The target was acylphosphatase from Helcococcus.

Target sequence: MSFWDLFKNKKAEEIPVFADSPLKAYECIFEGRVQGVGFRYTVFDYANKLNLQGWVKNLDNGNVEAVIQGPDEKVDHLIKMMDQYSFAKIEKLNKKEIAINEEFEGFEIR

Starting minibinder sequence: MSERELVREVFREIGEEVDFKLSEEDIEKLVDIYLAVKEEKNVELLKNKLKEFMLAEGGGYSGTDMAILDKMVELAVEKIKERQ

Modelled complex:
Amino acid sequence: MSFWDLFKNKKAEEIPVFADSPLKAYECIFEGRVQGVGFRYTVFDYANKLNLQGWVKNLDNGNVEAVIQGPDEKVDHLIKMMDQYSFAKIEKLNKKEIAINEEFEGFEIR
Amino acid sequence: MSERELVREVFREIGEEVDFKLSEEDIEKLVDIYLAVKEEKNVELLKNKLKEFMLAEGGGYSGTDMAILDKMVELAVEKIKERQ
């Protein structure tokens, strides 16, 4: 068995079945130990697995800003997953509903 | 370039790709872990050792952590293979 074969057999993180929920968009500001600890990559990876749209970026003040758009229950799940991410510490989250941006095509790191 | 230097360069690149700032001390520990387990061809052992290293900074363990751990293992194998 090659190194790659072992990797292919690894079970992915199980994504729950979500009920239909309204499309929403949020600006999120994450404060704490959130930069340089894989936070943006982890948001990016799970946002894409959840089929959410938007982006995530580092701010000069040490915070992380994200715009997260999609079914409301999926957005809430992503935020809950990031609160459980061991390599970061979210000390404060400001989440504000914003207008839907129909031009988003996926989720990206800025 | 020695194997150690090649693996060191690989982990610097991995840190940048997964948004994880690695100190030079972190990189040397990751290189030691990789070199210790590569002859066993055991992805799960490599992943568990990387998890232990990463969790020293964050505390507990969660399923959310698997994204970055899986990606780091994938990138390590890929990048080292490309350079051989």

All structures and binding effects described here were predicted by computation, and none was measured.

The first step combined two binder edits, Lys21 to Ile and Ser62 to Asp. Both lay in loops, where Lys21 shared a backbone hydrogen bond with target Gly36 and Ser62 bonded to the backbone of target Gln84. Given these edits, the variant was expected to bind far more weakly than the parent sequence, meaning the best design so far. No reliable binding arrangement emerged, so neither edit could be singled out, and both were dropped.

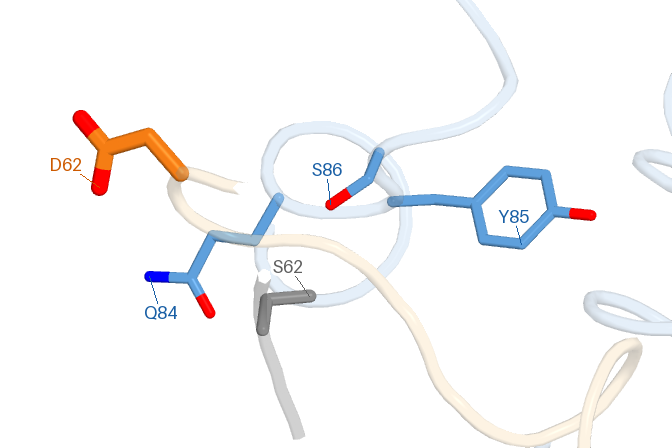
Ser62 to Asp, overlaid on the earlier pose, with the old side chain gray, the new one orange and target Gln84, Tyr85 and Ser86 blue. Each close-up shows one of several predicted models, with close polar atoms joined by dashes; the text goes by what most predictions agree on, which may be fewer bonds.

The second step changed Ser62 to Glu, replacing the loop residue that rested against target Gln84. The predicted verdict was an impaired binder. The binder shifted, Glu62 only grazed target Lys11, Ala12 and Glu13, and binder Ala67 lost its hydrogen bond to target Tyr46. A long carboxylate probably could not replace a small hydroxyl next to the target backbone.

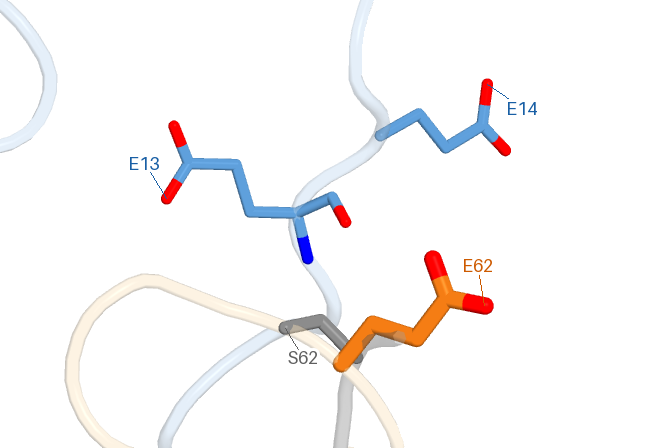
Ser62 to Glu near target Glu13 and Glu14, with the old binder overlaid on the new pose.

Thr64 to Asp and Ile68 to Val were paired in the binder's fourth helix. Thr64 had contacted target Tyr46, Met81 and Tyr85, hydrogen bonding to the first two, while Ile68 lay against target Tyr41, Tyr85 and Phe87. Against the target, the variant was predicted to perform far worse than the parent sequence. Both replacements made only marginal contact in a shifted pose. Added charge and reduced bulk may each have suited this aromatic surface poorly.

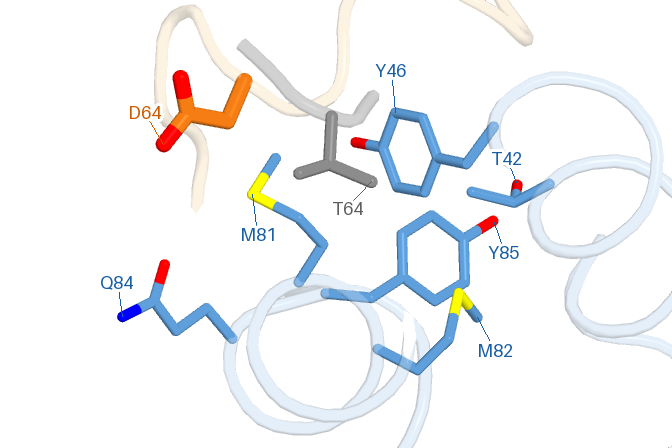
Thr64 to Asp among target Thr42, Tyr46, Met81, Met82, Gln84 and Tyr85.

The edit Lys21 to Gln removed a positive charge from the binder loop beside target Gly36. Versus the parent sequence, the variant was computed to bind about equally well, and it was not adopted. Gln21 kept the same contacts, as was reasonable for a hydrogen bond made by main-chain atoms.

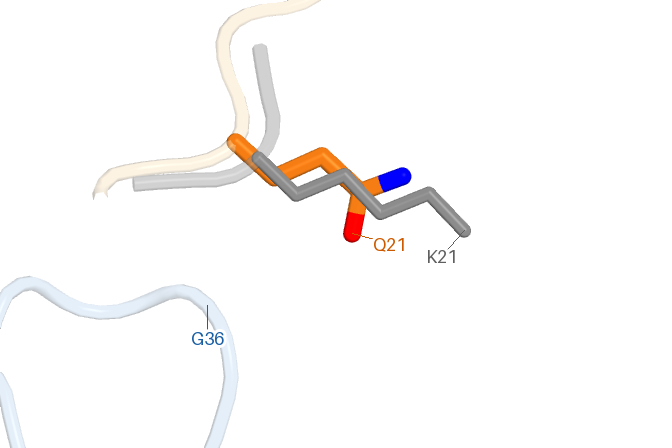
Lys21 to Gln beside target Gly36.

In the binder's fourth helix, Asp70 to Tyr replaced a residue that only brushed target Lys10. The variant's predicted affinity sank below that of the parent sequence. The ring settled against target Phe7 and Lys11, but the binder moved and its Thr64 lost the hydrogen bond to target Tyr46. The new contact apparently came at the expense of established ones.

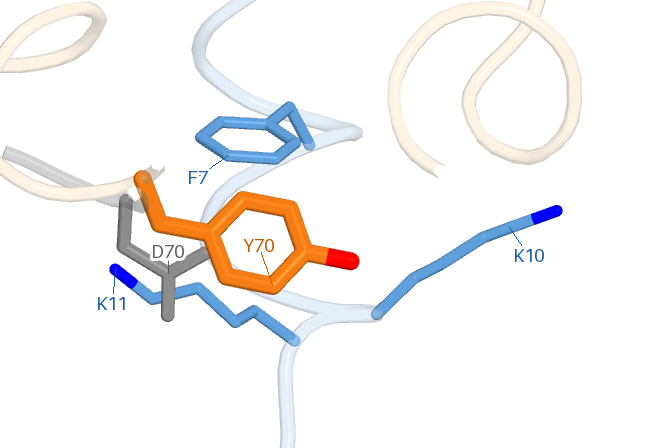
Asp70 to Tyr with target Phe7, Lys10 and Lys11.

The sixth step, Lys21 to Asp, reversed the charge of the binder residue paired with target Gly36. Given this edit, the variant was expected to surpass the parent sequence in binding, and it became the new parent. The backbone bond persisted and no contact was gained, while binder Leu55 left target Phe87. Since neutral glutamine had made little difference, the negative charge itself may have helped, perhaps through attraction to target Arg40 nearby.

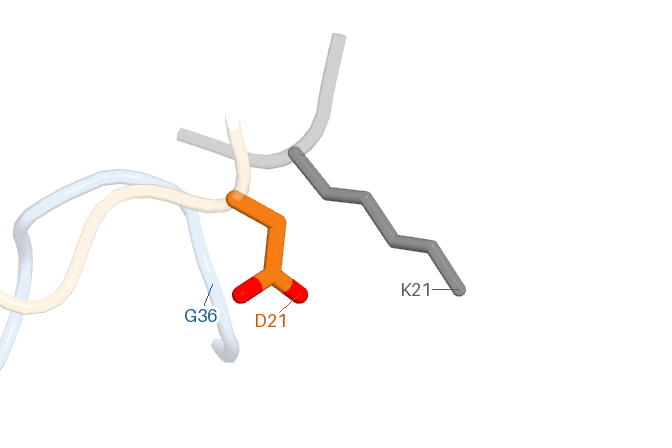
Lys21 to Asp beside target Gly36.

With Asp21 in place, the binder's Asp65 was changed to Val. This fourth-helix aspartate had hydrogen bonded to both the backbone and side chain of target Ser86 and leaned on target Phe87. The computed verdict was a severely impaired binder. Val65 lay instead against target Leu6 and Phe7 in a displaced pose, probably because a hydrocarbon side chain could not supply those bonds.

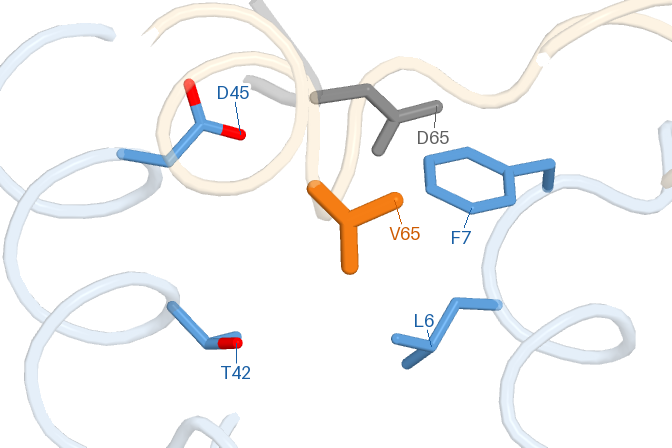
Asp65 to Val with target Leu6, Phe7, Thr42 and Asp45, the old binder overlaid on the new pose.

Thr64 to Asn altered the binder residue seated among target Tyr46, Met81 and Tyr85. Against the target, this variant was modelled as performing worse than the parent sequence. Asn64 scarcely reached Tyr46, and the backbones of binder Gly63 and Ala67 lost their bonds to that tyrosine. Polarity alone seemed insufficient at a site where threonine offered both a hydroxyl for bonding and a methyl for packing.

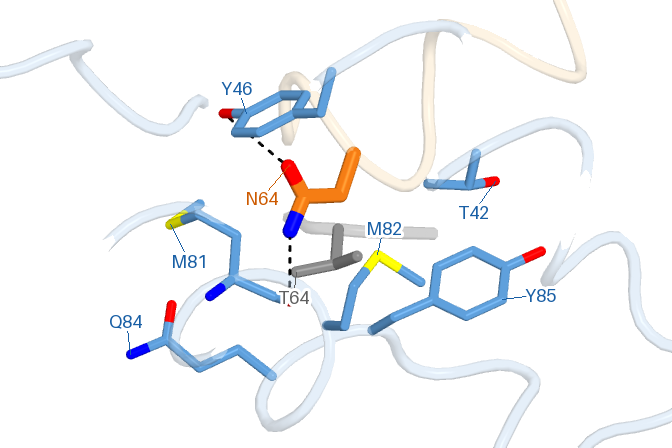
Thr64 to Asn among target Thr42, Tyr46, Met81, Met82, Gln84 and Tyr85.

The ninth step changed Lys49 to Glu in the binder's third helix, at a position with no persistent target contact. Versus the parent sequence, the variant was predicted to bind worse. Glu49 also stayed clear of the target, and although binder Ile68 gained packing against target Tyr41, the contacts did not explain the decline.

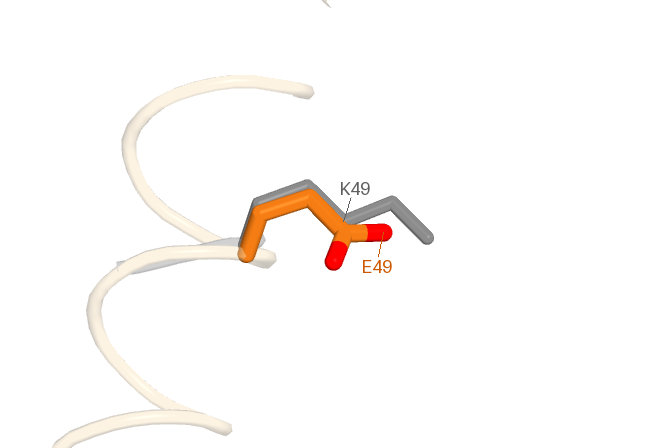
Lys49 to Glu, with the old binder overlaid on the new pose and no target residue near enough to draw.

Asp65 to Met put a flexible, nonpolar chain in place of the binder carboxylate that held target Ser86. The variant's computed affinity fell far below that of the parent sequence. The binder adopted a different pose, with Met65 against target Leu6 and Phe7. As with valine, hydrophobic contact elsewhere seemed a poor substitute for the polar anchor.

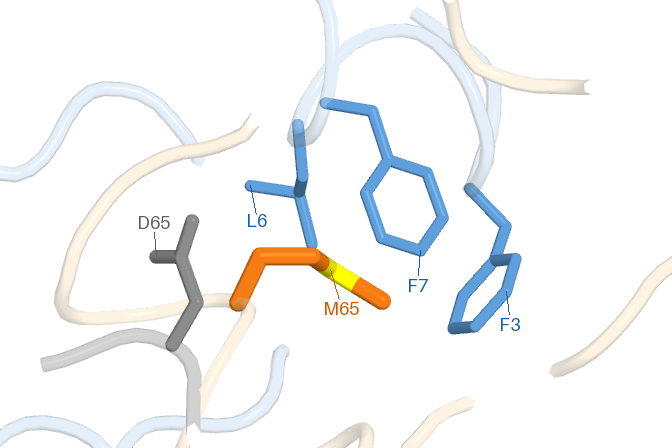
Asp65 to Met with target Phe3, Leu6 and Phe7, the old binder overlaid on the new pose.

The next step joined Lys41 to Gly, in a binder loop away from the target, with Gly58 to Val, at a third-helix position that skimmed target Ser86 and Phe87. Given both edits, the variant was expected to bind better than the parent sequence, and both were carried forward. Neither new residue made lasting target contact, but the pose adjusted so that binder Asp19 bonded to target Asn58 instead of the Arg40 backbone, and binder Ile68 met target Tyr41. The benefit was presumably indirect and could not be assigned to either edit.

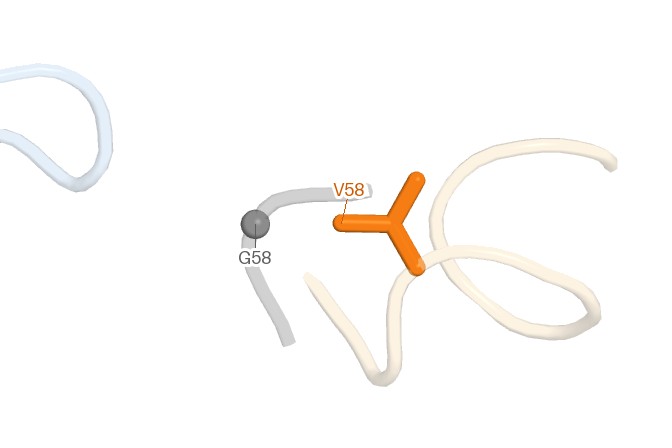
Gly58 to Val, with the old binder overlaid on the new pose and no target residue within drawing range.

Val18 to Leu enlarged a residue of the binder's first helix that lightly touched target Gly38 and Tyr41. The predicted verdict was an equivalent binder, so the parent sequence stood. Leu18 packed against Tyr41, and a shift brought binder Asn48 onto target Trp4 and binder Leu55 onto target Phe3 and Phe7. This additional contact apparently offered no net advantage.

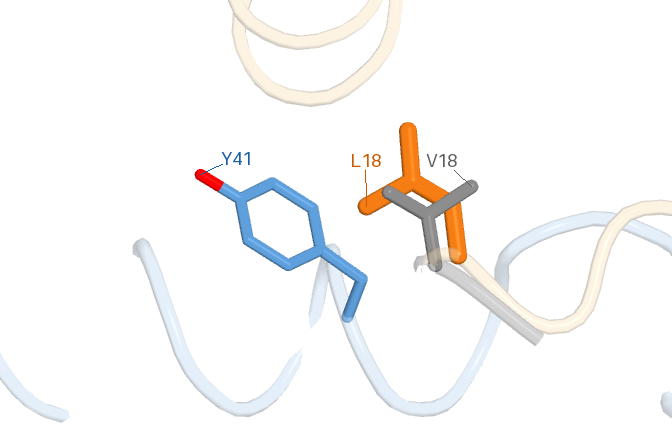
Val18 to Leu beside target Tyr41, with the old binder overlaid on the new pose.

Thr64 to Leu was then combined with Ala67 to Gly. Binder Thr64 had bonded to target Tyr46 and Met81, and binder Ala67 had rested on target Asp45 and Tyr46. Against the target, the variant was predicted to perform far worse than the parent sequence. Leu64 made only glancing contact, Gly67 made none that lasted, and binder Gly63 lost its bond to Tyr46. Removal of the hydroxyl, loosening of the helix by glycine, or both could have been responsible.

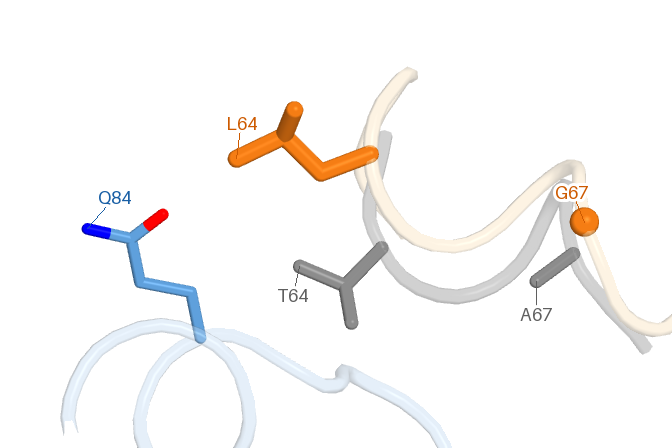
Thr64 to Leu and Ala67 to Gly with target Gln84, the old binder overlaid on the new pose.

Ile68 to Phe introduced a ring where the binder's fourth helix met target Tyr41, Tyr85 and Phe87. Versus the parent sequence, the variant was computed to bind much worse. Phe68 kept the latter two partners but exchanged Tyr41 for target Gly38, and binder Gly63 and Thr64 lost their backbone bonds to target Tyr46. The larger side chain probably levered the start of the helix out of position.

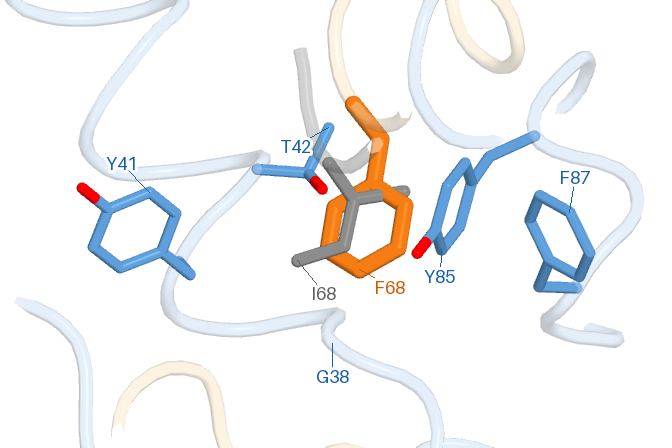
Ile68 to Phe among target Gly38, Tyr41, Thr42, Tyr85 and Phe87.

Asp65 to Glu lengthened the binder side chain bonded to target Ser86 while preserving its charge. The variant's modelled affinity dropped far below that of the parent sequence. Glu65 retained the Ser86 bonds, but those from binder Thr64 to target Met81 and from binder Ala67 to target Tyr46 disappeared. Accommodating the extra methylene seemingly disturbed the neighbouring residues, suggesting that reach mattered as well as charge.

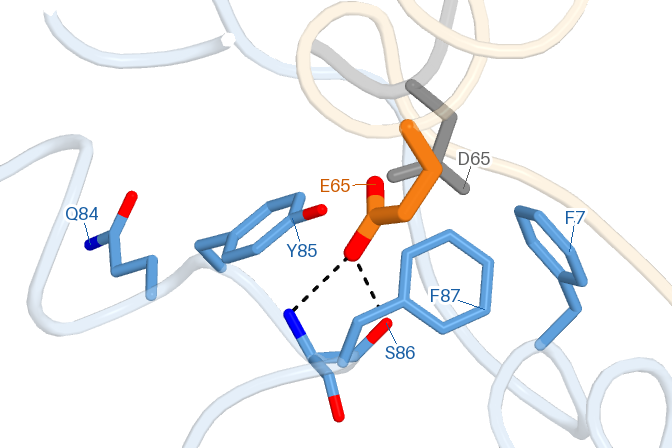
Asp65 to Glu with target Phe7, Gln84, Tyr85, Ser86 and Phe87, the old binder overlaid on the new pose.

Tyr61 to Leu replaced a binder loop residue that had no stable contact with the target. Given this edit, the variant was expected to exceed the parent sequence in binding, and it took over as parent. Leu61 only grazed target Ser86 and Phe87, but binder Val58 now pressed on Ser86 and binder Asp19 regained its bond to the target Arg40 backbone. Asp19 released target Asn58, and binder Ile68 left Phe87. The smaller side chain may have let the loop and its neighbours settle more favorably.

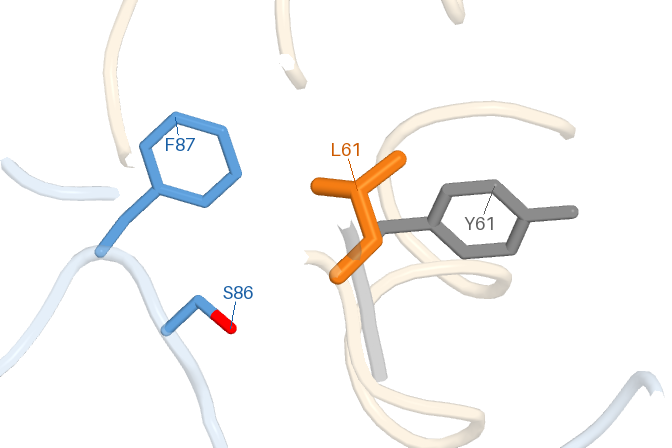
Tyr61 to Leu beside target Ser86 and Phe87.

The following step paired Asp21 to Lys with Asp65 to Val, altering the binder residues bonded to target Gly36 and Ser86, respectively. The predicted verdict was a greatly impaired binder. No dependable pose was obtained, so the contacts could not be read, although the result agreed with the earlier single edits, which had favored aspartate at each position.

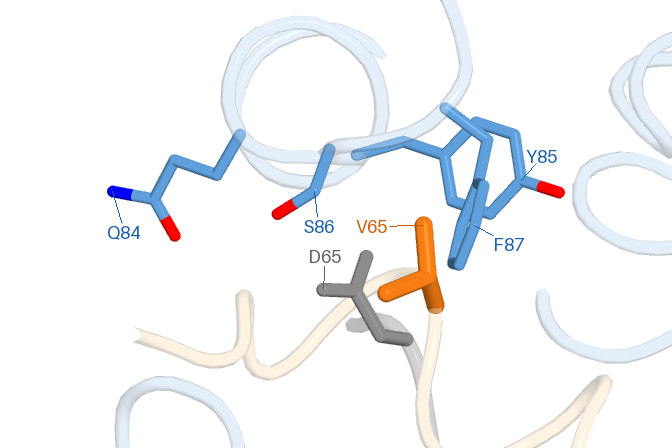
Asp65 to Val, overlaid on the earlier pose, with target Gln84, Tyr85, Ser86 and Phe87.

Val18 to Ile was combined with Thr64 to Glu. Binder Val18 had lain against target Tyr41, and binder Thr64 among target Tyr46, Met81 and Tyr85. Against the target, the variant was expected to perform far worse than the parent sequence. Ile18 made only faint contact, and Glu64 kept its backbone bond to Tyr46 but lost the Met81 bond and the Tyr85 packing. Binder Val58 and Gly60 also disengaged from target Ser86. Loss of threonine was a plausible cause, although the edits were not separated.

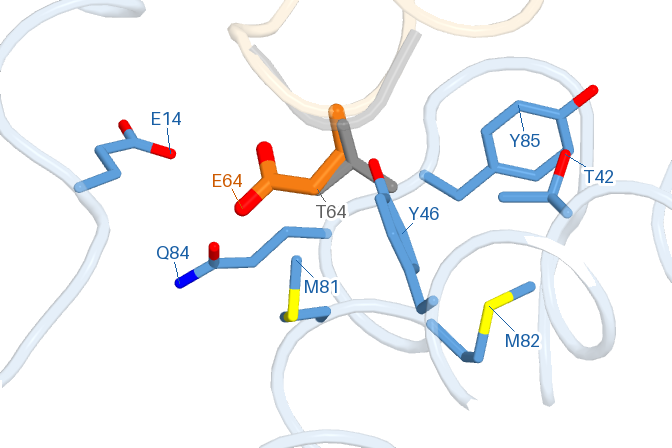
Thr64 to Glu with nearby target residues including Tyr46, Met81, Gln84 and Tyr85.

The best design overall carried Lys21 to Asp, Lys41 to Gly, Gly58 to Val and Tyr61 to Leu, and was predicted to bind far better than the starting design.

Final sequence: MSERELVREVFREIGEEVDFDLSEEDIEKLVDIYLAVKEEGNVELLKNKLKEFMLAEVGGLSGTDMAILDKMVELAVEKIKERQ

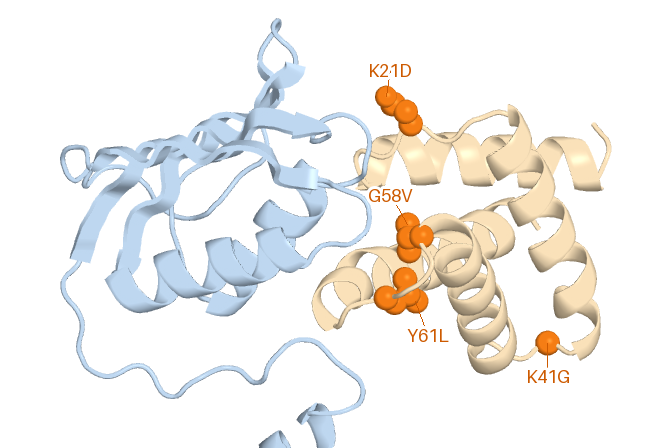
The whole final complex, with the target pale blue, the binder pale orange and the side chains that differ from the start as orange spheres.

The predictions favored a binder that held two parts of this target. At the first, the start of the fourth helix and the preceding loop needed compact side chains: Ser62 for the backbone of target Gln84, Thr64 for target Tyr46, Met81 and Tyr85, and Asp65 for target Ser86. Binder Gly63 and Ala67 fitted against target Tyr46, while the nonpolar binder residues Met54 and Val58 covered target Phe87. Leucine was preferred to tyrosine at binder position 61, and isoleucine to phenylalanine at 68, although Ile68 was not among the final design's firm contacts.

At the second, binder residues 19 to 21 paired through their backbone with target Gly36 to Gly38. Binder Asp19 formed a salt bridge with target Arg40, and binder Phe20 lay against target Val37 and Phe87, though neither was varied. Aspartate was the favored residue at binder position 21, and valine and leucine served equally at 18. The predictions disfavored lengthening or removing the short polar side chains at binder positions 62, 64 and 65, placing aromatic bulk at 68 or 70, and reversing the charge at 49. New contacts with the target's N-terminal segment never accompanied an improvement, whereas every loss of a hydrogen bond to target Tyr46 accompanied weaker predicted binding.